# Mutating a minibinder against an Asp23/Gls24 family protein

The target is an Asp23/Gls24 family envelope stress response protein from Paenibacillus.

Target sequence: MTTAHSDYIGRVAISNRTITKIAGKAIEEIQEVMALMQGSTKRKNKTDFYKAVNLTIEDGSVSIRIFPVLRLGTPLHEISRKLQHVIKSHVEKMTGFIVSEVHITVSGIVPNPG

Starting binder sequence: MEKFEEILDEEELKEEIEKLIKFAEETDVPGFSIEFKAKSNGGEKVKVKIRKGKSGKIKVKIEKEKEE

Backbone model:
């Protein structure tokens, strides 16, 4: 059974920017991520990470692609697990959307700044 | 400004790929991919792509890259 009120509530508009800001905030927690690439632009300031989150949404299902620059010596299986976990956890908890895909293109490795 | 790439000998590269495949099998998110560049044994650069699609099938592609 469907009501007009439930249809209205089921269409709460969550903007792409809201989702990318949530994902970007989640990625800030991962110290091994030194920057995210947005095309040719390197986003080193963590409050700018959301600009570098590539998002596709279909029927409440979210696909996220990022292009991180990682700290030298970061095991890729570990960073994949951390990134997937924080992105999935933050986005699903705060929006109710399902994170169906996480795609990582490692765009660089930099020395540990010491 | 040239990006640094992690130098892995052939055995280290195989081990990292195996760990990534195991992670992809265990992941909570149905779709996953990772792409990265490494130096293989002998100094050649490679690009590695590991992808798990909705079916659960994992594909690994390793391509040699020419350095400019």
């Amino acid at each position: 059974m469907t009501t007009a009120h439930s249809d209205y509530i089921g269409r709460v508009a969550i903007s792409n920017r809201t989702i990318t800001k949530i994902a970007g905030k989640a990625i800030e927690e991962i110290q091994e991520v030194m920057a995210l690439m947005q095309g040719s632009t390197k986003r080193k300031n963590k409050t700018d990470f959301y600009k570098a989150v590539n998002l596709t949404i279909e029927d409440g299902s979210v696909s996220i692609r990022i292009f991180p620059v990682l700290r030298l010596g970061t095991p890729l299986h570990e960073i994949s697990r951390k990134l997937q976990h924080v992105i999935k956890s933050h986005v699903e908890k705060m929006t109710g959307f399902i994170v169906s895909e996480v795609h990582i293109t490692v765009s660089g490795i930099v020395p540990n700044p010491g | 400004m040239e990006k640094f790439e992690e130098i892995l000998d052939e055995e280290e590269l195989k081990e990292e790929i195996e760990k990534l495949i195991k992670f992809a099998e265990e992941t909570d998110v149905p779709g996953f991919s990772i792409e990265f560049k490494a130096k293989s044994n002998g100094g050649e650069k490679v690009k590695v792509k590991i992808r798990k699609g909705k079916s659960g099938k994992i594909k690994v592609k390793i391509e040699k890259e020419k350095e400019e």

All structures and binding effects here are predictions, not measurements, and could be mistaken.

## T27H and E35P

The binder's loop residue Thr27 hydrogen-bonds to target Gln84. Glu35, in its first strand, pairs backbone to backbone with target Ile104 and Val106 and rests against Thr105.

In terms of predicted binding, this mutant is a large step backward from the starting design. No reliable bound arrangement emerges. Proline lacks the backbone NH needed for strand pairing, making it the likelier culprit, though His27 may contribute.

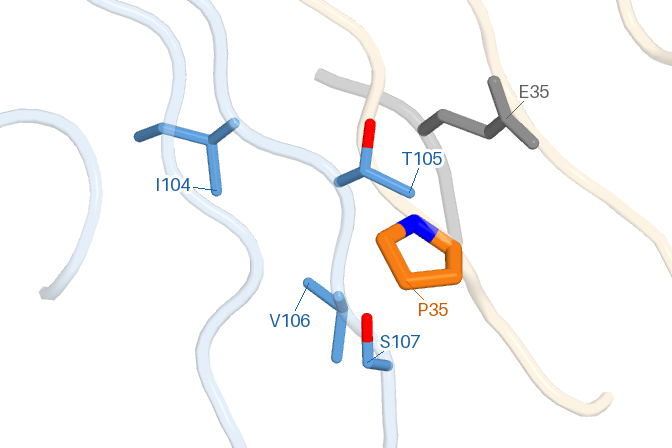
E35P overlaid on the earlier design's pose beside target residues Ile104 to Ser107, with the old side chain gray, the new one orange and target residues blue. Each close-up shows one of several predicted models, with close polar atoms joined by dashes; only those that persist from model to model count as bonds in the text.

## V29A and F36P

Binder Val29, in the loop, nestles among target Gln84, Lys88, Val99, Ser100 and Glu101. Binder Phe36, in the strand, touches target Leu76 and Val106.

Our model estimates that these mutations sharply diminish binding. It cannot place the binder confidently. Both shrink hydrophobic side chains, and proline may also distort the strand.

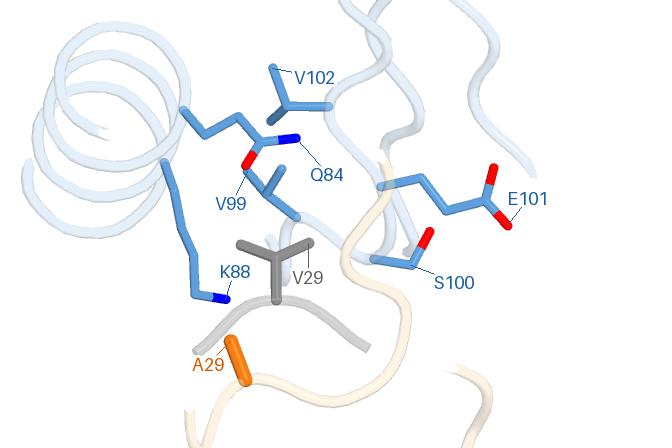
V29A with target Gln84, Lys88 and Val99 to Val102.

## V29W and G31W

Tryptophans replace the binder's Val29, with its loop contacts, and Gly31, whose backbone hydrogen-bonds to target Ser100 and Val102.

The mutant is predicted to be strongly affinity-lowering. Its position on the target is uncertain. Two bulky rings so close together may crowd the start of the paired strand.

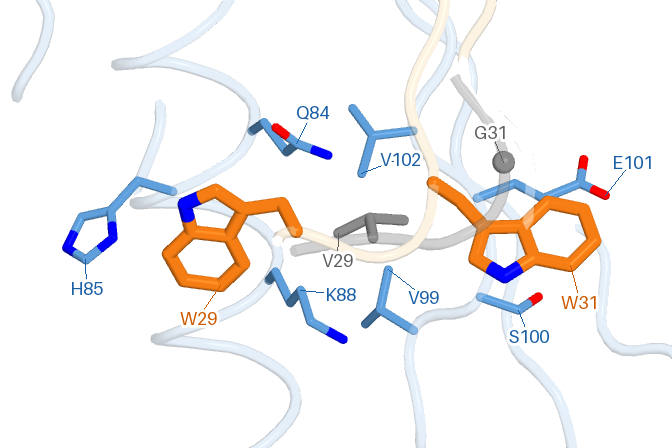
V29W and G31W with target Gln84, His85, Lys88 and Val99 to Val102.

## F23T and I34M

Phe23, on the binder's first helix, lies against Ser80, Arg81 and Gln84 of a target helix. Binder Ile34 touches Ile104 and Val106 on the target's strand.

Computed binding is on par with the starting design, which stays the best design so far. Thr23 touches and hydrogen-bonds to target Arg81, while Met34 reaches target Leu76, Ser80 and Ile104. The ring at 23 appears dispensable, although the mutations could be offsetting each other.

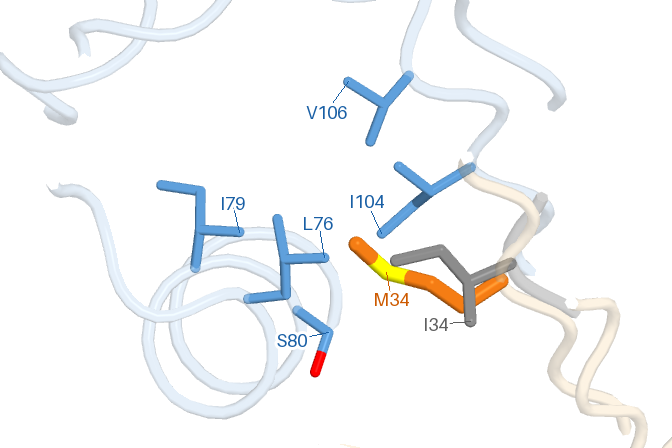
I34M with target Leu76, Ile79, Ser80, Ile104 and Val106.

## G31E and I34T

Both mutations fall in the binder's strand, where Gly31 pairs with target Ser100 and Val102, and Ile34 meets target Ile104 and Val106.

For predicted binding, this is a major setback. Glu31 keeps the pairing but brings its negative charge close to target Glu101. Thr34 trades hydrophobic packing for a hydrogen bond to the target's Ile104 backbone. Repulsion and lost packing could both hurt.

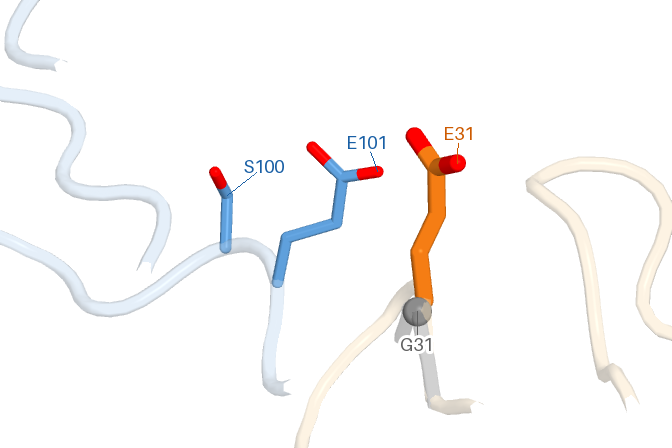
G31E with target Ser100 and Glu101.

## F23S and G31P

Serine replaces binder Phe23, which covers target Ser80, Arg81 and Gln84, and proline replaces the binder's strand-pairing Gly31.

Our model estimates that binding falls steeply. Ser23 touches target His77 and hydrogen-bonds to Arg81, but Pro31 loses the backbone bonds to target Ser100 and Val102. Binder Thr27 and Val29 also let go of target Gln84. Proline probably unsettles both the strand and the preceding loop.

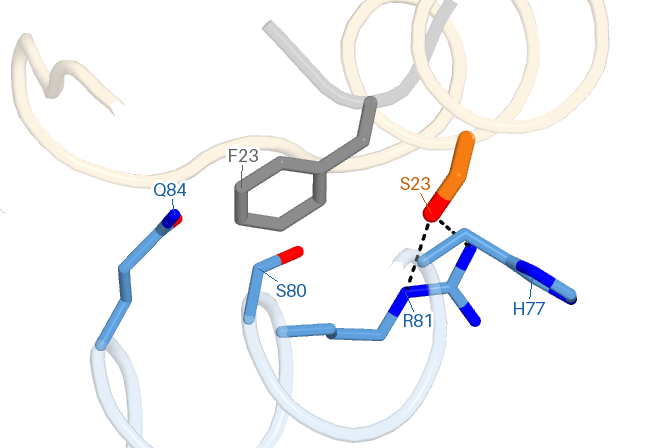
F23S with target His77, Ser80, Arg81 and Gln84.

## I34A and F36H

Between them, binder Ile34 and Phe36 cover a hydrophobic patch made of target Leu76, Ile104 and Val106.

The prediction classes this mutant as severely affinity-lowering. No dependable complex is found. Alanine is short and histidine is polar, so they plausibly leave the patch poorly covered.

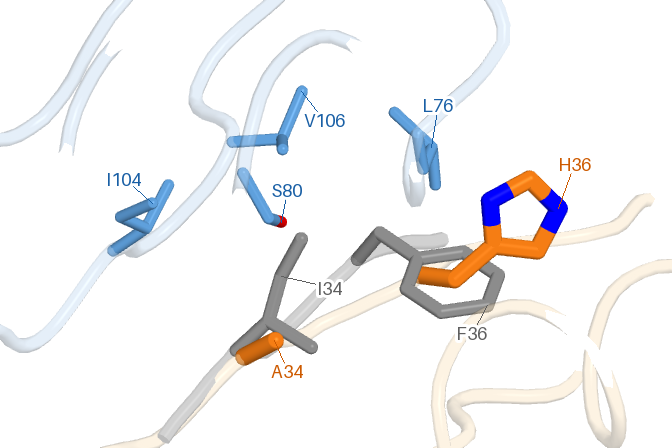
I34A and F36H overlaid on the earlier design's pose, with target Leu76, Ser80, Ile104 and Val106.

## F23Q and P30A

Binder Phe23 leans on target Ser80, Arg81 and Gln84, while Pro30, in the binder's loop, touches target Ser100.

Modelled binding is weaker than that of the best design so far. Gln23 hydrogen-bonds to target Ser80 and Ala30 to the target's Ser100 backbone, yet binder Val29 loses target Gln84, Ser100 and Glu101. New hydrogen bonds often just replace bonds to water, and may not repay the lost packing.

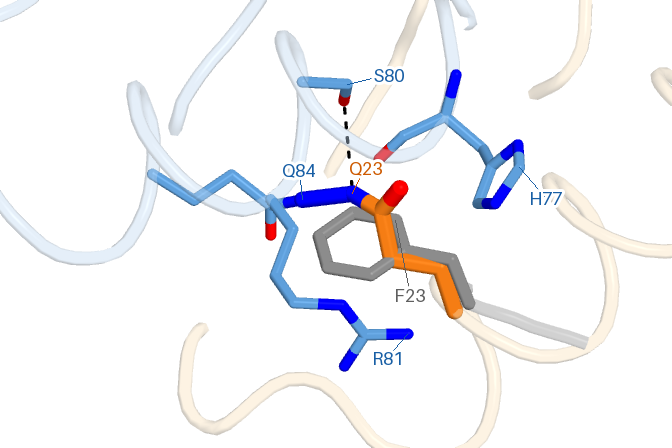
F23Q with target His77, Ser80, Arg81 and Gln84.

## L20A and F23I

On the binder's helix, Leu20 sits against target Leu76 and His77, a turn before Phe23 meets target Ser80, Arg81 and Gln84.

In predicted binding, the pair is a step backward. Ile23 touches target His77, Ser80 and Arg81, but Ala20 only grazes His77, and binder Glu16 loses its hydrogen bonds to that residue. Leucine may be needed to seat this part of the helix.

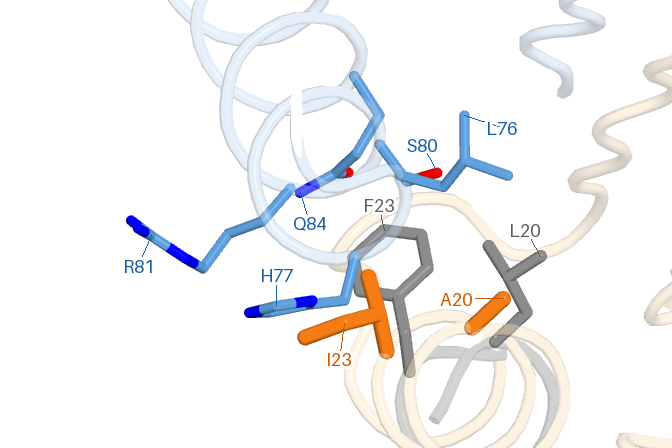
L20A and F23I with target Leu76, His77, Ser80, Arg81 and Gln84.

## E16I and F23Y

Binder Glu16 hydrogen-bonds to the backbone of target Leu76 and His77 and to the His77 side chain. Binder Phe23 lies farther along the same target helix.

Our model estimates a large loss of binding. It gives no trustworthy placement. Isoleucine's side chain cannot make glutamate's hydrogen bonds, and tyrosine's added hydroxyl may fit poorly; either could be responsible.

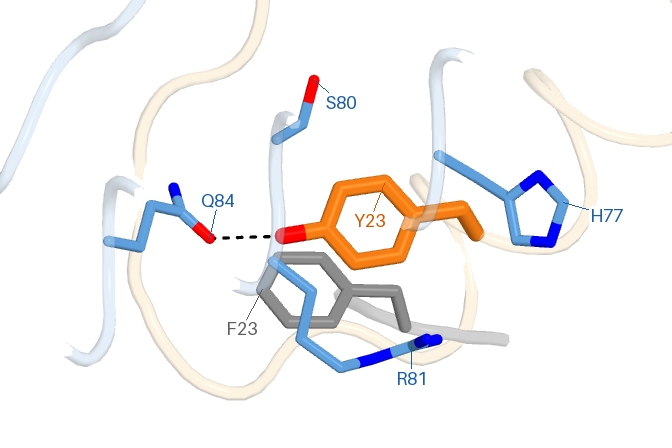
F23Y with target His77, Ser80, Arg81 and Gln84.

## E6M and V29S

Glu6, in the binder's N-terminal loop, only brushes target Leu72, Gly73, Thr74 and Ile109. Binder Val29 bridges the target's helix and its Val99 to Glu101 stretch.

This mutant is predicted to be affinity-lowering. Met6 gains packing against target Leu76 and Ile109, but Ser29 scarcely reaches target Gln84 and Lys88. Losing valine's contacts probably outweighs anything methionine adds.

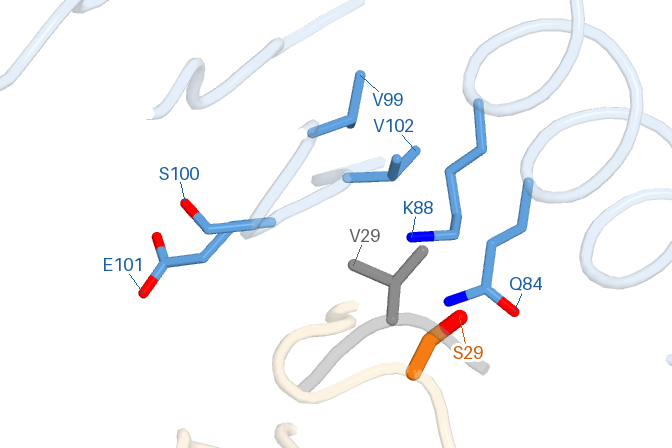
V29S with target Gln84, Lys88 and Val99 to Val102.

## F4N and F23V

Binder Phe4, in the N-terminal loop, touches target Ile109 and hydrogen-bonds to its backbone. Binder Phe23 spans target Ser80, Arg81 and Gln84.

Predicted binding is stronger than that of the starting design, so both mutations carry forward in the new best design so far. Asn4 merely skims target Ser107 and Gly108, while Val23 fits against target His77 and Arg81. Binder Glu6, Glu16 and Phe32 gain packing on target Leu76, His77 and Gln84, respectively. Removing bulky rings may let neighbors settle closer, but neither mutation can be credited alone.

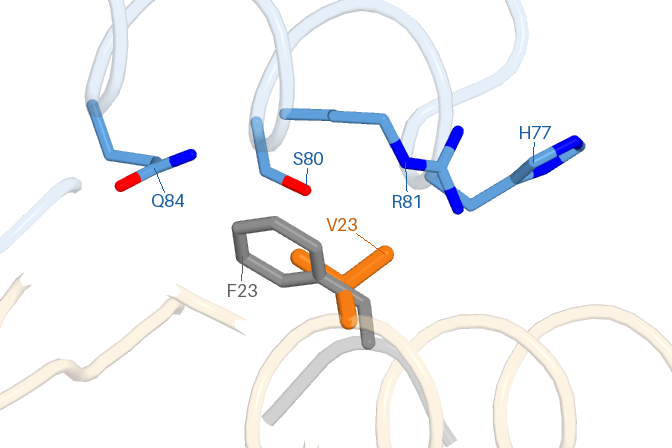
F23V with target His77, Ser80, Arg81 and Gln84.

## E35L and K54E

Binder Glu35 pairs with target Ile104 and Val106 and touches Thr105. Lys54, in a later binder loop, has only glancing contact with target Glu101.

In terms of predicted binding, this is neither a gain nor a loss, and neither mutation is kept. Leu35 retains the same contacts, and Glu54 makes no lasting ones. Position 35 seems to work through its backbone, which would explain its accepting leucine while the proline mutant fares badly.

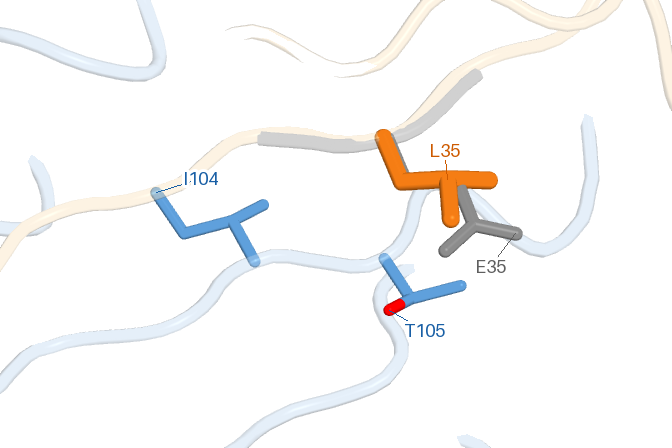
E35L with target Ile104 and Thr105.

## E16Q and K54N

Binder Glu16 touches and hydrogen-bonds to target Leu76 and His77, while binder Lys54 hovers near target Glu101.

Our model estimates essentially unchanged binding, so the best design so far stands. Gln16 keeps only its packing on target Leu76, Asn54 stays clear of the target, and binder Thr27 loses its bond to target Gln84. The contacts do not explain why these losses cost so little.

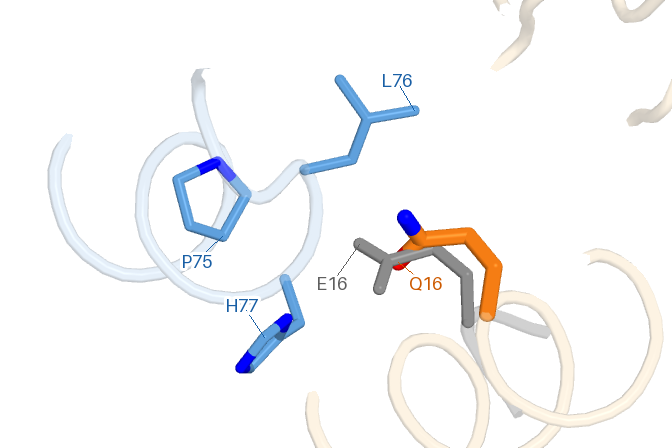
E16Q with target Pro75, Leu76 and His77.

## E2Q and R51Q

Glu2, near the binder's N-terminus, touches target Val110. Arg51, in the binder's second strand, has no persistent target contact.

The mutant is predicted to be affinity-preserving and is not adopted. Gln2 adds packing on target Val69 and Gly108 and a hydrogen bond to the Ser107 backbone, while Gln51 remains uninvolved. Contacts from a presumably flexible chain end may be worth little.

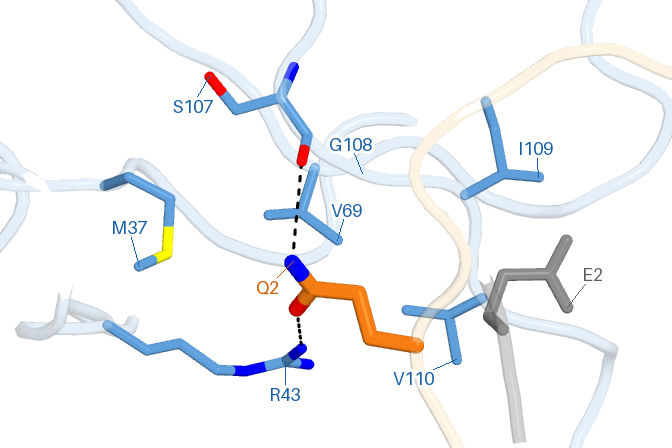
E2Q with target residues including Val69 and Ser107 to Val110.

## V23Y and F36H

Binder Val23 rests on target His77 and Arg81, and binder Phe36 on target Leu76 and Val106.

Expected binding is far weaker than that of the best design so far. No convincing complex results. Each substitution has appeared in another poorly faring pair, which casts suspicion on both tyrosine's bulk and histidine's polarity without isolating either.

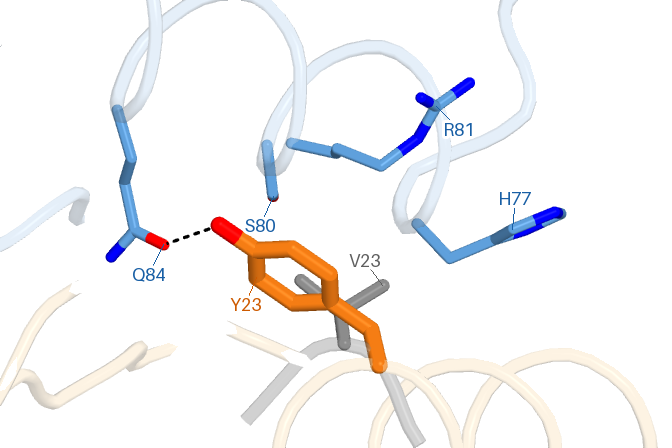
V23Y with target His77, Ser80, Arg81 and Gln84.

## N4Q and D28S

In the binder's loops, Asn4 lightly touches target Ser107 and Gly108, and Asp28 lies against target Lys88.

Predicted binding neither gains nor loses appreciably, and the mutations are set aside. Gln4 and Ser28 reproduce the old contacts, suggesting that position 28 needs no negative charge despite the neighboring lysine.

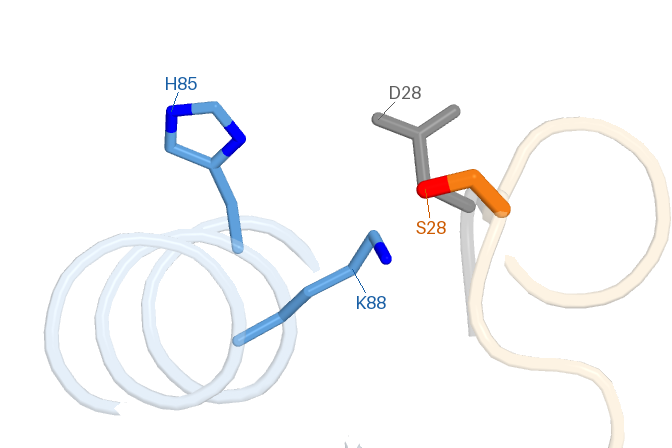
D28S with target His85 and Lys88.

## P30Y and K54Y

Binder Pro30 sits against target Ser100, and binder Lys54 just reaches target Glu101.

Our model estimates little change in binding, so neither tyrosine is retained. Tyr30 adds a backbone hydrogen bond with target Ser100, and Tyr54 touches and hydrogen-bonds to target Glu101. Meanwhile binder Val29 loses target Glu101 and Val102, so gains and losses may cancel.

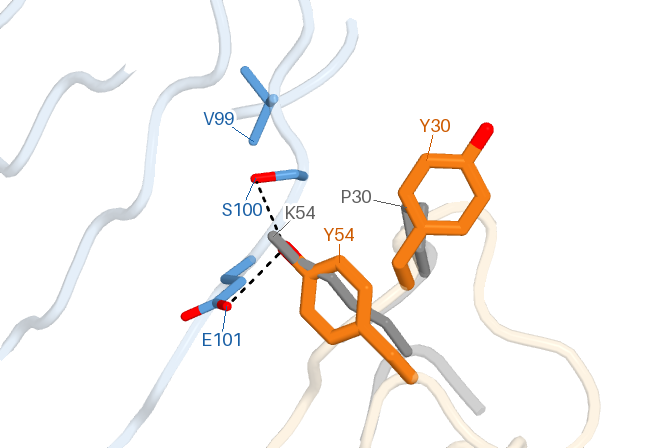
P30Y and K54Y with target Val99, Ser100 and Glu101.

## E6F and G31K

Binder Glu6 now lies against the hydrophobic target residues Leu76 and Ile109. Binder Gly31 offers only its backbone to target Ser100 and Val102.

This mutant is predicted to be affinity-enhancing and becomes the best design so far. Phe6 covers target Leu76, Val106 and Ile109. Lys31 keeps the strand pairing and forms a salt bridge with target Glu101, where glutamate at this position meets a like charge. Better hydrophobic burial and complementary charge are both plausible causes, though their shares are unknown.

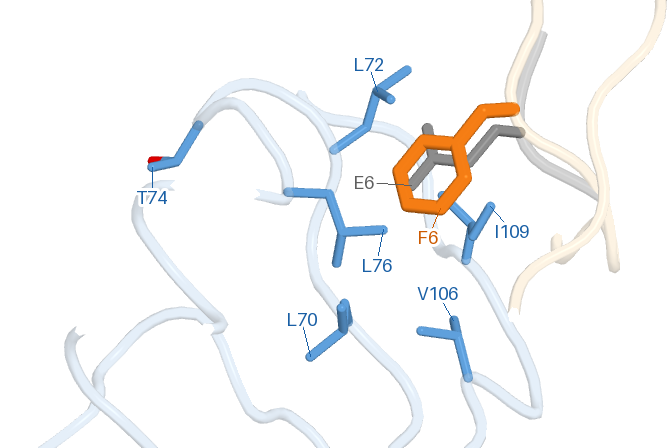
E6F with target Leu70, Leu72, Thr74, Leu76, Val106 and Ile109.

## The design with F4N, E6F, F23V and G31K

The best design overall carries these four mutations. It is predicted to bind better than the starting design, and its interface is modelled with confidence.

Final binder sequence: MEKNEFILDEEELKEEIEKLIKVAEETDVPKFSIEFKAKSNGGEKVKVKIRKGKSGKIKVKIEKEKEE

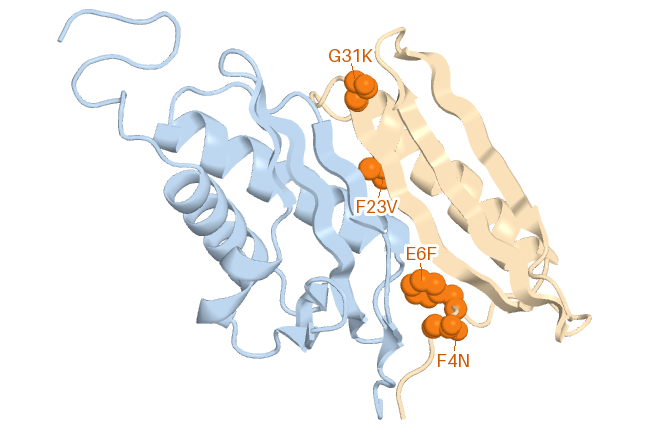
The whole final complex, with the target pale blue, the binder pale orange and side chains that differ from the start as orange spheres.

## What this target wants from a binder

Because the mutations come in pairs, preferences at single positions are inferences. The predictions favor a binder strand whose residues 31, 33 and 35 pair with the target's backbone from Ser100 to Val106. They disfavor proline in that strand. At binder position 31, they favor lysine opposite target Glu101 over glutamate or tryptophan.

They also favor hydrophobic cover for target Leu76, Ile104, Val106 and Ile109, supplied by binder Phe6, Leu20, Phe36 and isoleucine or methionine at 34. Mutants with small or polar replacements at 20, 34 or 36 all lose predicted binding.

Along the target's helix, compact valine suits binder position 23 and threonine appears tolerable, whereas tyrosine is best avoided. Binder position 29 favors valine over alanine, serine or tryptophan. Binder Glu16 hydrogen-bonds to the start of the target's helix, though glutamine seems acceptable there. Binder positions 2, 28, 51 and 54 tolerate the substitutions tried, and extra contacts at the periphery bring no clear predicted gain.